Let's begin with a phenylalanine. It sits on a loop of our target, a phosphoesterase from Thermococci, where its aromatic ring meets the second and third helices of an 88-residue minibinder. Every structure we'll discuss is computed, and every binding outcome is inferred from those structures, with nothing measured.

Here is the target: MKIIAITDIHGRANKVKEILEHLKGEEFDLILIAGDITHFGGKEAAYNILKEFISFEKPFYAVMGNCDGRDTLELLEELNVNLHGKRIEFNGVGITGIGGSNITPFSTIWELSENEIWEILVENYQDGDIVLSHAPPRNTKVDKTFVGTHAGSKSLRKFIEEKHPPLVICGHIHEAMGIDEIGRTLIVNPGPLSRGHYAIIDFDENEKRVKDITLERF

And here is the starting binder: MSRADELAIELMRRVLSRARRVRDREIKRILYKVYEKLEEFLRSDDPFEVAEEIRIVGQVVSQEAEEESHRRFFREIAEALQEIYAAI

Backbone model:
Amino acid sequence: MKIIAITDIHGRANKVKEILEHLKGEEFDLILIAGDITHFGGKEAAYNILKEFISFEKPFYAVMGNCDGRDTLELLEELNVNLHGKRIEFNGVGITGIGGSNITPFSTIWELSENEIWEILVENYQDGDIVLSHAPPRNTKVDKTFVGTHAGSKSLRKFIEEKHPPLVICGHIHEAMGIDEIGRTLIVNPGPLSRGHYAIIDFDENEKRVKDITLERF
Amino acid sequence: MSRADELAIELMRRVLSRARRVRDREIKRILYKVYEKLEEFLRSDDPFEVAEEIRIVGQVVSQEAEEESHRRFFREIAEALQEIYAAI
Repeated sequence: MKIIAITDIHGRANKVKEILEHLKGEEFDLILIAGDITHFGGKEAAYNILKEFISFEKPFYAVMGNCDGRDTLELLEELNVNLHGKRIEFNGVGITGIGGSNITPFSTIWELSENEIWEILVENYQDGDIVLSHAPPRNTKVDKTFVGTHAGSKSLRKFIEEKHPPLVICGHIHEAMGIDEIGRTLIVNPGPLSRGHYAIIDFDENEKRVKDITLERF
Repeated sequence: MSRADELAIELMRRVLSRARRVRDREIKRILYKVYEKLEEFLRSDDPFEVAEEIRIVGQVVSQEAEEESHRRFFREIAEALQEIYAAI
């Protein structure tokens, strides 16, 4: 199965149009969006982004990020593409989603406590699932800030260490794009689509493992 | 000059003043990097992203620094970035 992984769109509809034009005629199965679809926008702003994916006619699923409003989640639900707090199966592969961020309760609408993150993951995850998470796992290459501190979720890290998902797709920390590992789990932050980044993932549906990850930029 | 820019310049002055006085070498290094990032904010075509990057650093260090005075100052940075963000 070939997956296009995107994150951190921040309302850049022109970048969405550009990537979809670039992907036109390419062979792949699924688009996964790791949050921050809007830039503190409402339902109309979210729809202006999501209509592009709907028109493209490839299956896609998303979680909301910390910059998305309440209306963004509602729209994802109405379109039946929300993975926050849910699990789906696609081509026999489970995908568990968690949106928002693990950052402290001082700021955005979608800041989740570490306990909330843990409960959502445990409730939904089944062995072999891909995890789609806006927040990265703690102490990785993909949660490191520009000053060298780590901003990722401790609960997501613990979850990976205990459950060993084959793949975690995340975003949130734009300067920390890349690929890391925890045990046998591969973790990818594609980098922000707002700056033209995305990832191509080749996932073995039978063995439930990653065959290849390519970080791209257009 | 926008209100967000005025607030960022005020914060830059406070950050630089603190960085010059702080003895903790790691905190001093972080404060100088925050100052540089605030300079980037003023010239960025994506000020929301730059502001959020700084706010995240403020929150993380405010929880993890060993000294209460450092935790308090980085909490002030995070709070200032919320105000800056809202003014963009």

That phenylalanine is the target's Phe146, part of a site made entirely of loops. The binder's helix 3 supplies most of the contact, joined by helix 2, the loop between them, and helix 4. Each round makes one edit to the best design so far and is judged against that design.

## Round 1: Tyr85Asn

We start on helix 4, where the binder's Tyr85 rests against the target's His39 and hydrogen-bonds to it. The predicted effect of Tyr85Asn on binding is essentially nil, so we keep the starting design. Asparagine makes no lasting contact with the target, which suggests that the tyrosine's hold on His39 is worth little overall.

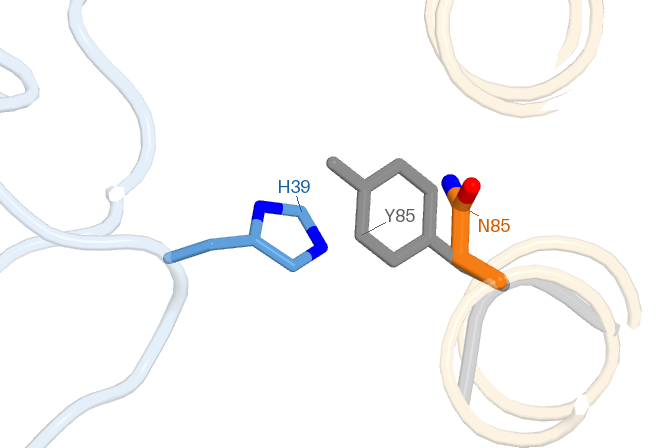
Tyr85Asn near the target's His39, with the old binder laid onto the new pose, the old side chain gray, the new one orange and the target's residues blue. Each close-up shows one of several predicted models, with close polar atoms joined by dashes; some don't hold up in repeat predictions, and the text doesn't count them.

## Round 2: Glu52Leu

On helix 3, the binder's Glu52 only grazes the target's Asn66. The Glu52Leu variant comes out about level in predicted affinity and is set aside. Leucine meets the target's His10, and the binder's Arg55 picks up the target's Phe106, but these added contacts apparently bring no net benefit.

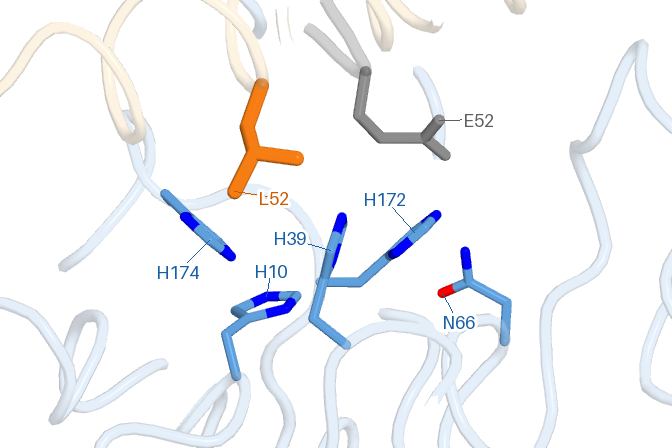
Glu52Leu among the target's His10, His39, Asn66, His172 and His174.

## Round 3: Lys37Tyr

Now to helix 2, where the binder's Lys37 lies against the target's Phe146. For Lys37Tyr, the computed result is far weaker binding, so lysine stays. Tyrosine touches Phe146 too, and the contacts alone don't explain the drop. Perhaps a flexible chain accommodates the target's ring in a way that a second rigid ring cannot.

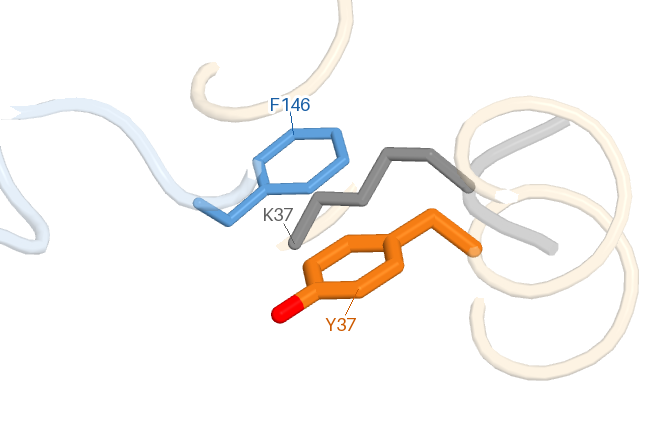
Lys37Tyr beside the target's Phe146.

## Round 4: Phe48Tyr

Phe48Tyr adds a hydroxyl to a helix 3 residue that has no consistent partner on the target. The modelled interaction is largely unaffected, and we keep phenylalanine. The tyrosine does reach the target's His39, but as in round 1, touching that histidine seems to count for little.

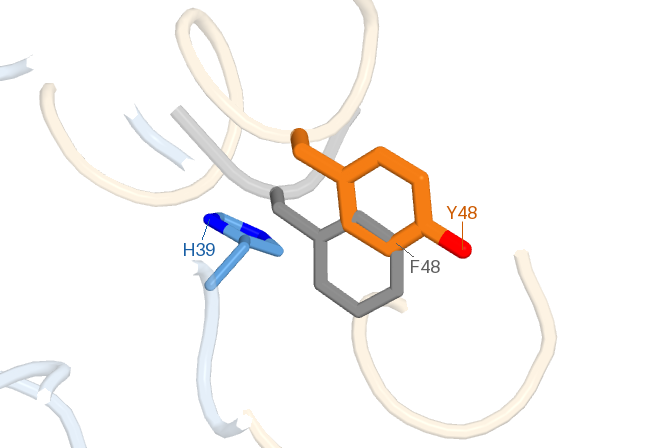
Phe48Tyr beside the target's His39.

## Round 5: Glu52Asp

Back at the binder's Glu52, with its faint touch on the target's Asn66, Glu52Asp keeps the charge and shortens the chain. Predicted affinity reads about flat, so glutamate remains. Aspartate merely brushes the target's His172 and His174, probably trading one marginal arrangement for another.

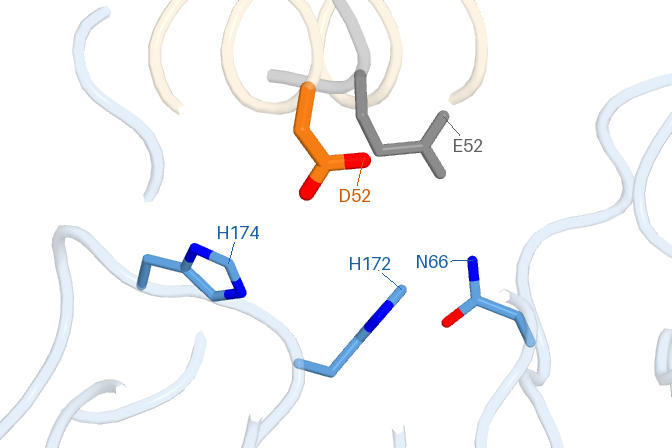
Glu52Asp with the target's Asn66, His172 and His174.

## Round 6: Ile30Tyr

The binder's Ile30, on helix 2, leans on the target's Val147. Swap in tyrosine, and the design is expected to bind much as before, so isoleucine stays. The ring keeps Val147 and reaches the target's Thr149, which the binder's Val60 gives up, while the binder's Glu52 meets the target's His10. Contact seems mostly to be redistributed.

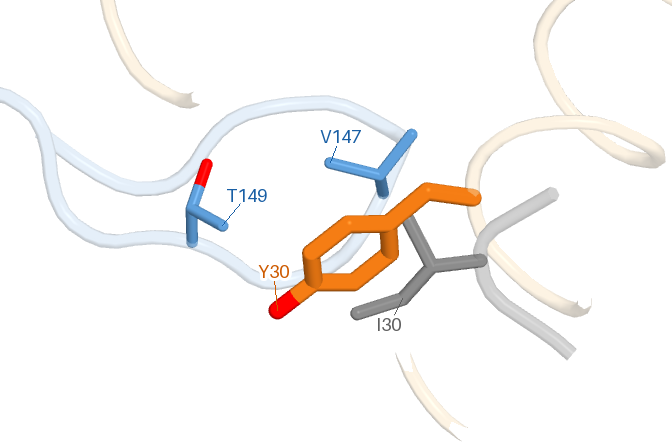
Ile30Tyr with the target's Val147 and Thr149.

## Round 7: Phe48Ala

Phe48Ala strips the ring from the binder's Phe48, which still has no settled contact with the target. The prediction puts the effect on binding at roughly zero, and we pass over the edit. Alanine just skims the target's Arg12. In this design, at least, position 48 appears indifferent to side-chain size.

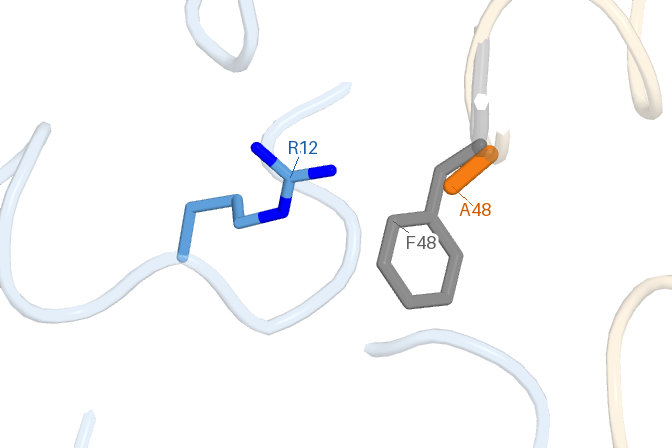
Phe48Ala near the target's Arg12, with the old binder laid onto the new pose.

## Round 8: Tyr85Met

We return to the binder's Tyr85 and its hydrogen bond with the target's His39. The Tyr85Met variant shows a gain in predicted affinity and becomes the best design so far.

Methionine settles against the target's Phe40. The binder's Phe48 now touches that ring too, and its Gln63 hydrogen-bonds to the backbone of the target's Ile103. Since asparagine made no difference, removing tyrosine is unlikely to be the whole story. A flexible, nonpolar chain probably suits Phe40.

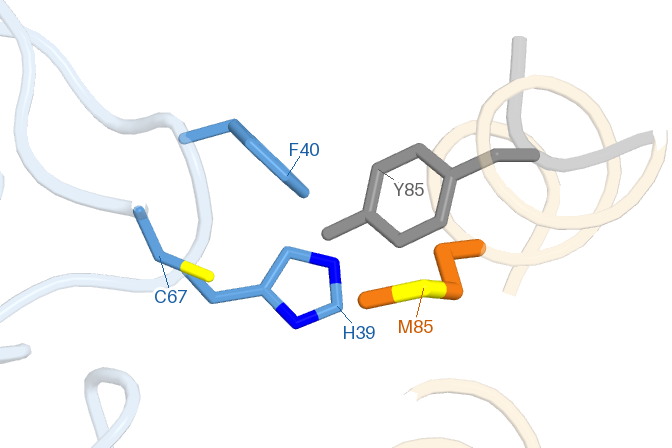
Tyr85Met with the target's His39, Phe40 and Cys67.

## Round 9: Gln82Met

One turn away on helix 4, Gln82 touches the target's Ser107 and hydrogen-bonds to its backbone. For Gln82Met, the computation gives tighter binding, and we carry it forward alongside Met85.

The new methionine gives up the hydrogen bond but spans the target's Phe40, Ser107 and Thr108. Elsewhere, the binder's Phe48 and Glu53 gain the target's Cys67 and His174, respectively. The binder's Gln59 shifts from the target's Thr104 to Ile103, and its Gln63 loses the bond to Ile103. The likely benefit is a broader nonpolar patch around Phe40.

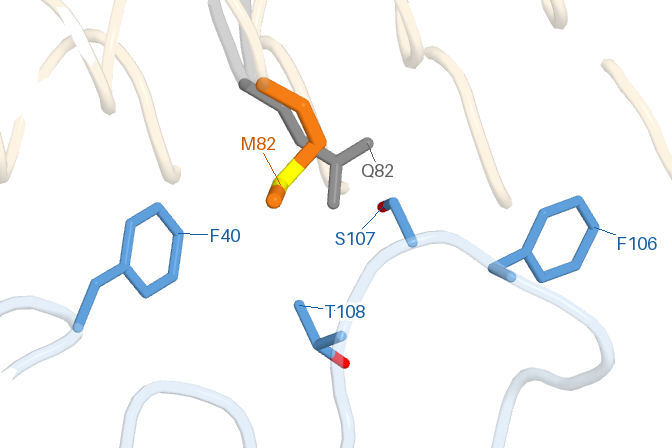
Gln82Met with the target's Phe40, Phe106, Ser107 and Thr108.

## Round 10: Gln63Phe

On helix 3, Gln63 is now modelled with a hydrogen bond to the backbone of the target's Thr104. With Gln63Phe, the predicted interaction suffers, so glutamine stays.

The ring only grazes the target's Ile103 and Thr104. Although the binder's Ala78 gains the target's Phe106, its Lys33, Asp46 and Phe48 lose their respective contacts with the target's Phe146, Ser194 and Phe40. The added bulk may nudge the whole binder out of position.

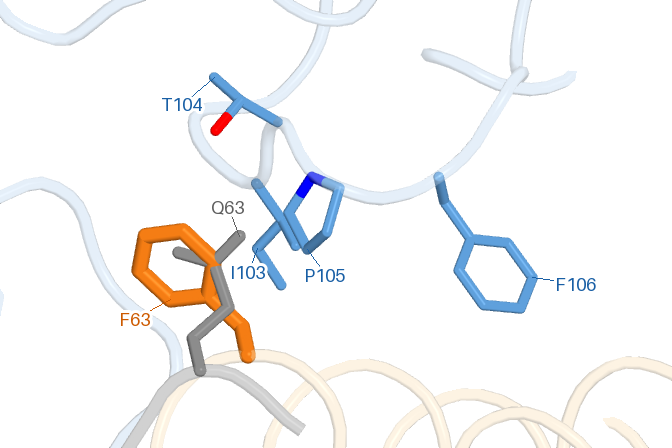
Gln63Phe with the target's Ile103, Thr104, Pro105 and Phe106.

## Round 11: Val57Asp

In the middle of helix 3, Val57 nestles against the target's Thr145, Phe146 and Val147. For Val57Asp, predicted affinity is sharply down, and we keep valine.

Aspartate stays against the same residues and even hydrogen-bonds to the target's Thr145 and Thr149. But it brings a negative charge near the target's Glu175, and the binder's Glu53 and Met82 lose the target's His174 and Thr108, respectively. The new bonds probably cannot repay that repulsion and the cost of pulling a charge out of water.

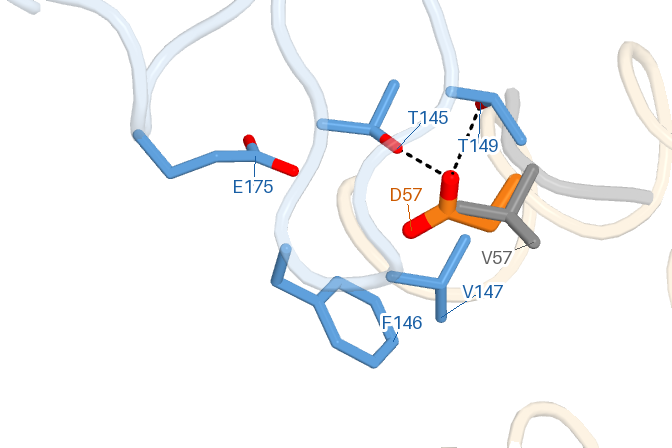
Val57Asp with the target's Thr145, Phe146, Val147, Thr149 and Glu175.

## Round 12: Glu53Tyr

A turn earlier, the binder's Glu53 touches the target's Phe146, His174 and Glu175, placing like charges close together. Put in tyrosine, and we get a weaker predicted binder, so glutamate remains.

Tyrosine keeps those neighbors without the repulsion, and the binder's Met82 gains the target's Pro105. However, the binder's Asp46 and Phe48 lose the target's Ser194 and Cys67, respectively. The local contacts don't explain the result, though the larger ring may disturb the fit farther away.

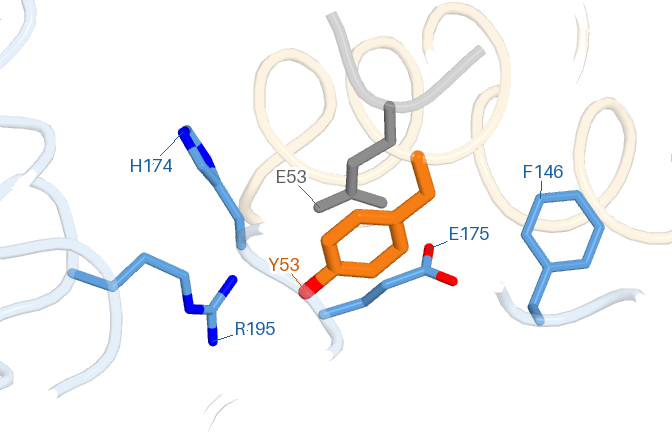
Glu53Tyr with the target's Phe146, His174, Glu175 and Arg195.

## Round 13: Glu52Thr

By now the binder's Glu52 hydrogen-bonds to the target's Asn66 and lies against His174, close to the like-charged Asp36. The predicted effect of Glu52Thr on binding is unfavorable, and we drop it.

Threonine finds no stable partner, and the binder's Lys33, Asp46 and Phe48 also lose contacts. Leucine and aspartate were tolerated here, but in the starting design. Glutamate may matter more now, or threonine, which branches close to the backbone, may suit this helix poorly.

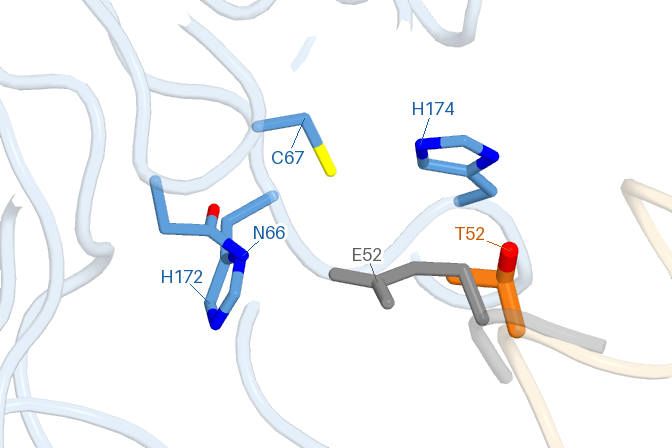
Glu52Thr with the target's Asn66, Cys67, His172 and His174.

## Round 14: Asp46Leu

In the binder's loop before helix 3, Asp46 forms a salt bridge with the target's Arg12 and a hydrogen bond with Ser194. The Asp46Leu variant gains predicted affinity and, with both methionines, becomes the best design so far.

Leucine lies against the target's Arg12 and Arg195. The binder's Glu49 takes over the salt bridge to Arg12, and its Glu53 gains a hydrogen bond to the target's His174. Removing the aspartate may let these glutamates pair more productively, while leucine covers the arginines' hydrocarbon stems.

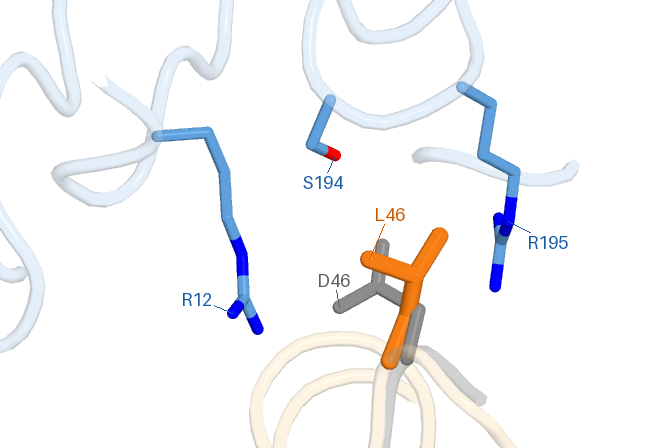
Asp46Leu with the target's Arg12, Ser194 and Arg195.

## Round 15: Lys33Gln

On helix 2, Lys33 stretches across the target's Phe146 and Val147. Computed binding for Lys33Gln is practically unaltered, so we keep lysine. Glutamine retains Val147 and hydrogen-bonds to the backbone of Phe146, apparently an even trade for the packing it gives up.

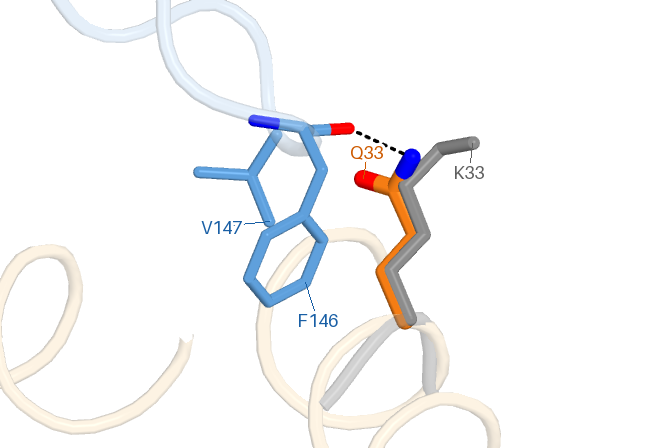
Lys33Gln with the target's Phe146 and Val147.

## Round 16: Gln63Ser

The binder's Gln63 now only brushes the target's Ile103 and Thr104. The modelled interaction hardly changes with Gln63Ser, and glutamine stays. Serine has no persistent contact, which suggests that phenylalanine's trouble here came more from its bulk than from the loss of glutamine.

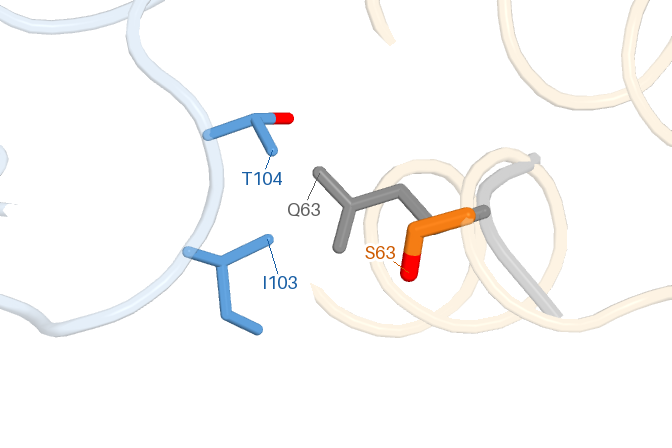
Gln63Ser with the target's Ile103 and Thr104.

## Round 17: Leu46Gln

Leu46Gln puts a neutral, polar chain where the binder's leucine meets the target's Arg12 and Arg195. Predicted affinity holds about steady, so leucine remains.

Glutamine touches Arg12 and hydrogen-bonds to Arg195 and the backbone of the target's Ser194, while the binder's Glu49 loses a backbone hydrogen bond with the target's His174. Since glutamine matches leucine, the earlier gain probably owes more to removing aspartate than to adding a nonpolar group.

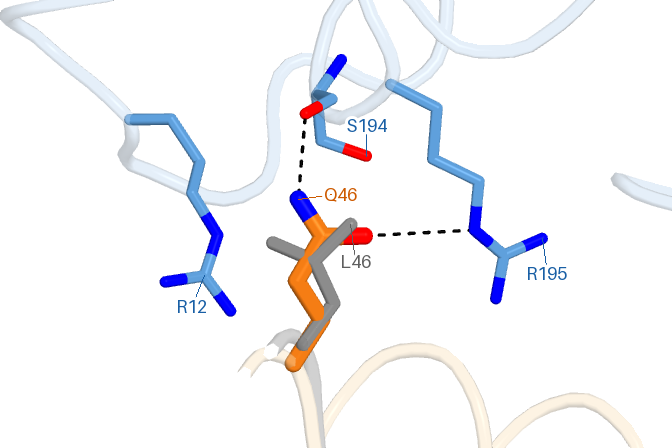
Leu46Gln with the target's Arg12, Ser194 and Arg195.

## What this target wants

The best design overall carries Asp46Leu, Gln82Met and Tyr85Met. It ranks far above the start in predicted binding, and its interface is modelled with confidence.

Here is its sequence: MSRADELAIELMRRVLSRARRVRDREIKRILYKVYEKLEEFLRSDLPFEVAEEIRIVGQVVSQEAEEESHRRFFREIAEALMEIMAAI

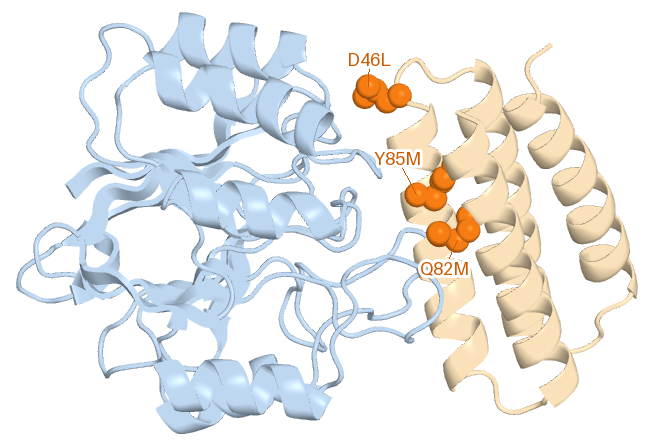
The whole final complex, with the target pale blue, the binder pale orange, and the side chains from Asp46Leu, Gln82Met and Tyr85Met as orange spheres.

So what do the predictions favor? Around the target's Phe40, they favor flexible, nonpolar side chains, with methionine at binder positions 82 and 85. At the target's Phe146 loop, they favor keeping the binder's compact, nonpolar Val57 and its flexible Lys37. Beside the target's Arg12 and Arg195, they prefer a neutral residue at binder position 46, either leucine or glutamine.

The binder's glutamates at 49, 52 and 53 supply polar contacts around the target's His174, and the edits tried at 52 and 53 bring no predicted gain, despite the like charges nearby. Binder positions 30 and 33 tolerate the alternatives tried. So does 48, although it was varied only before it joined the Phe40 patch.

Above all, the predictions argue against a negative charge at binder position 57 and tyrosine at 37. They also disfavor the aromatic rings tried at 53 and 63, and threonine at 52. Here, fitting each side chain to its surroundings appears to matter more than adding another hydrogen bond.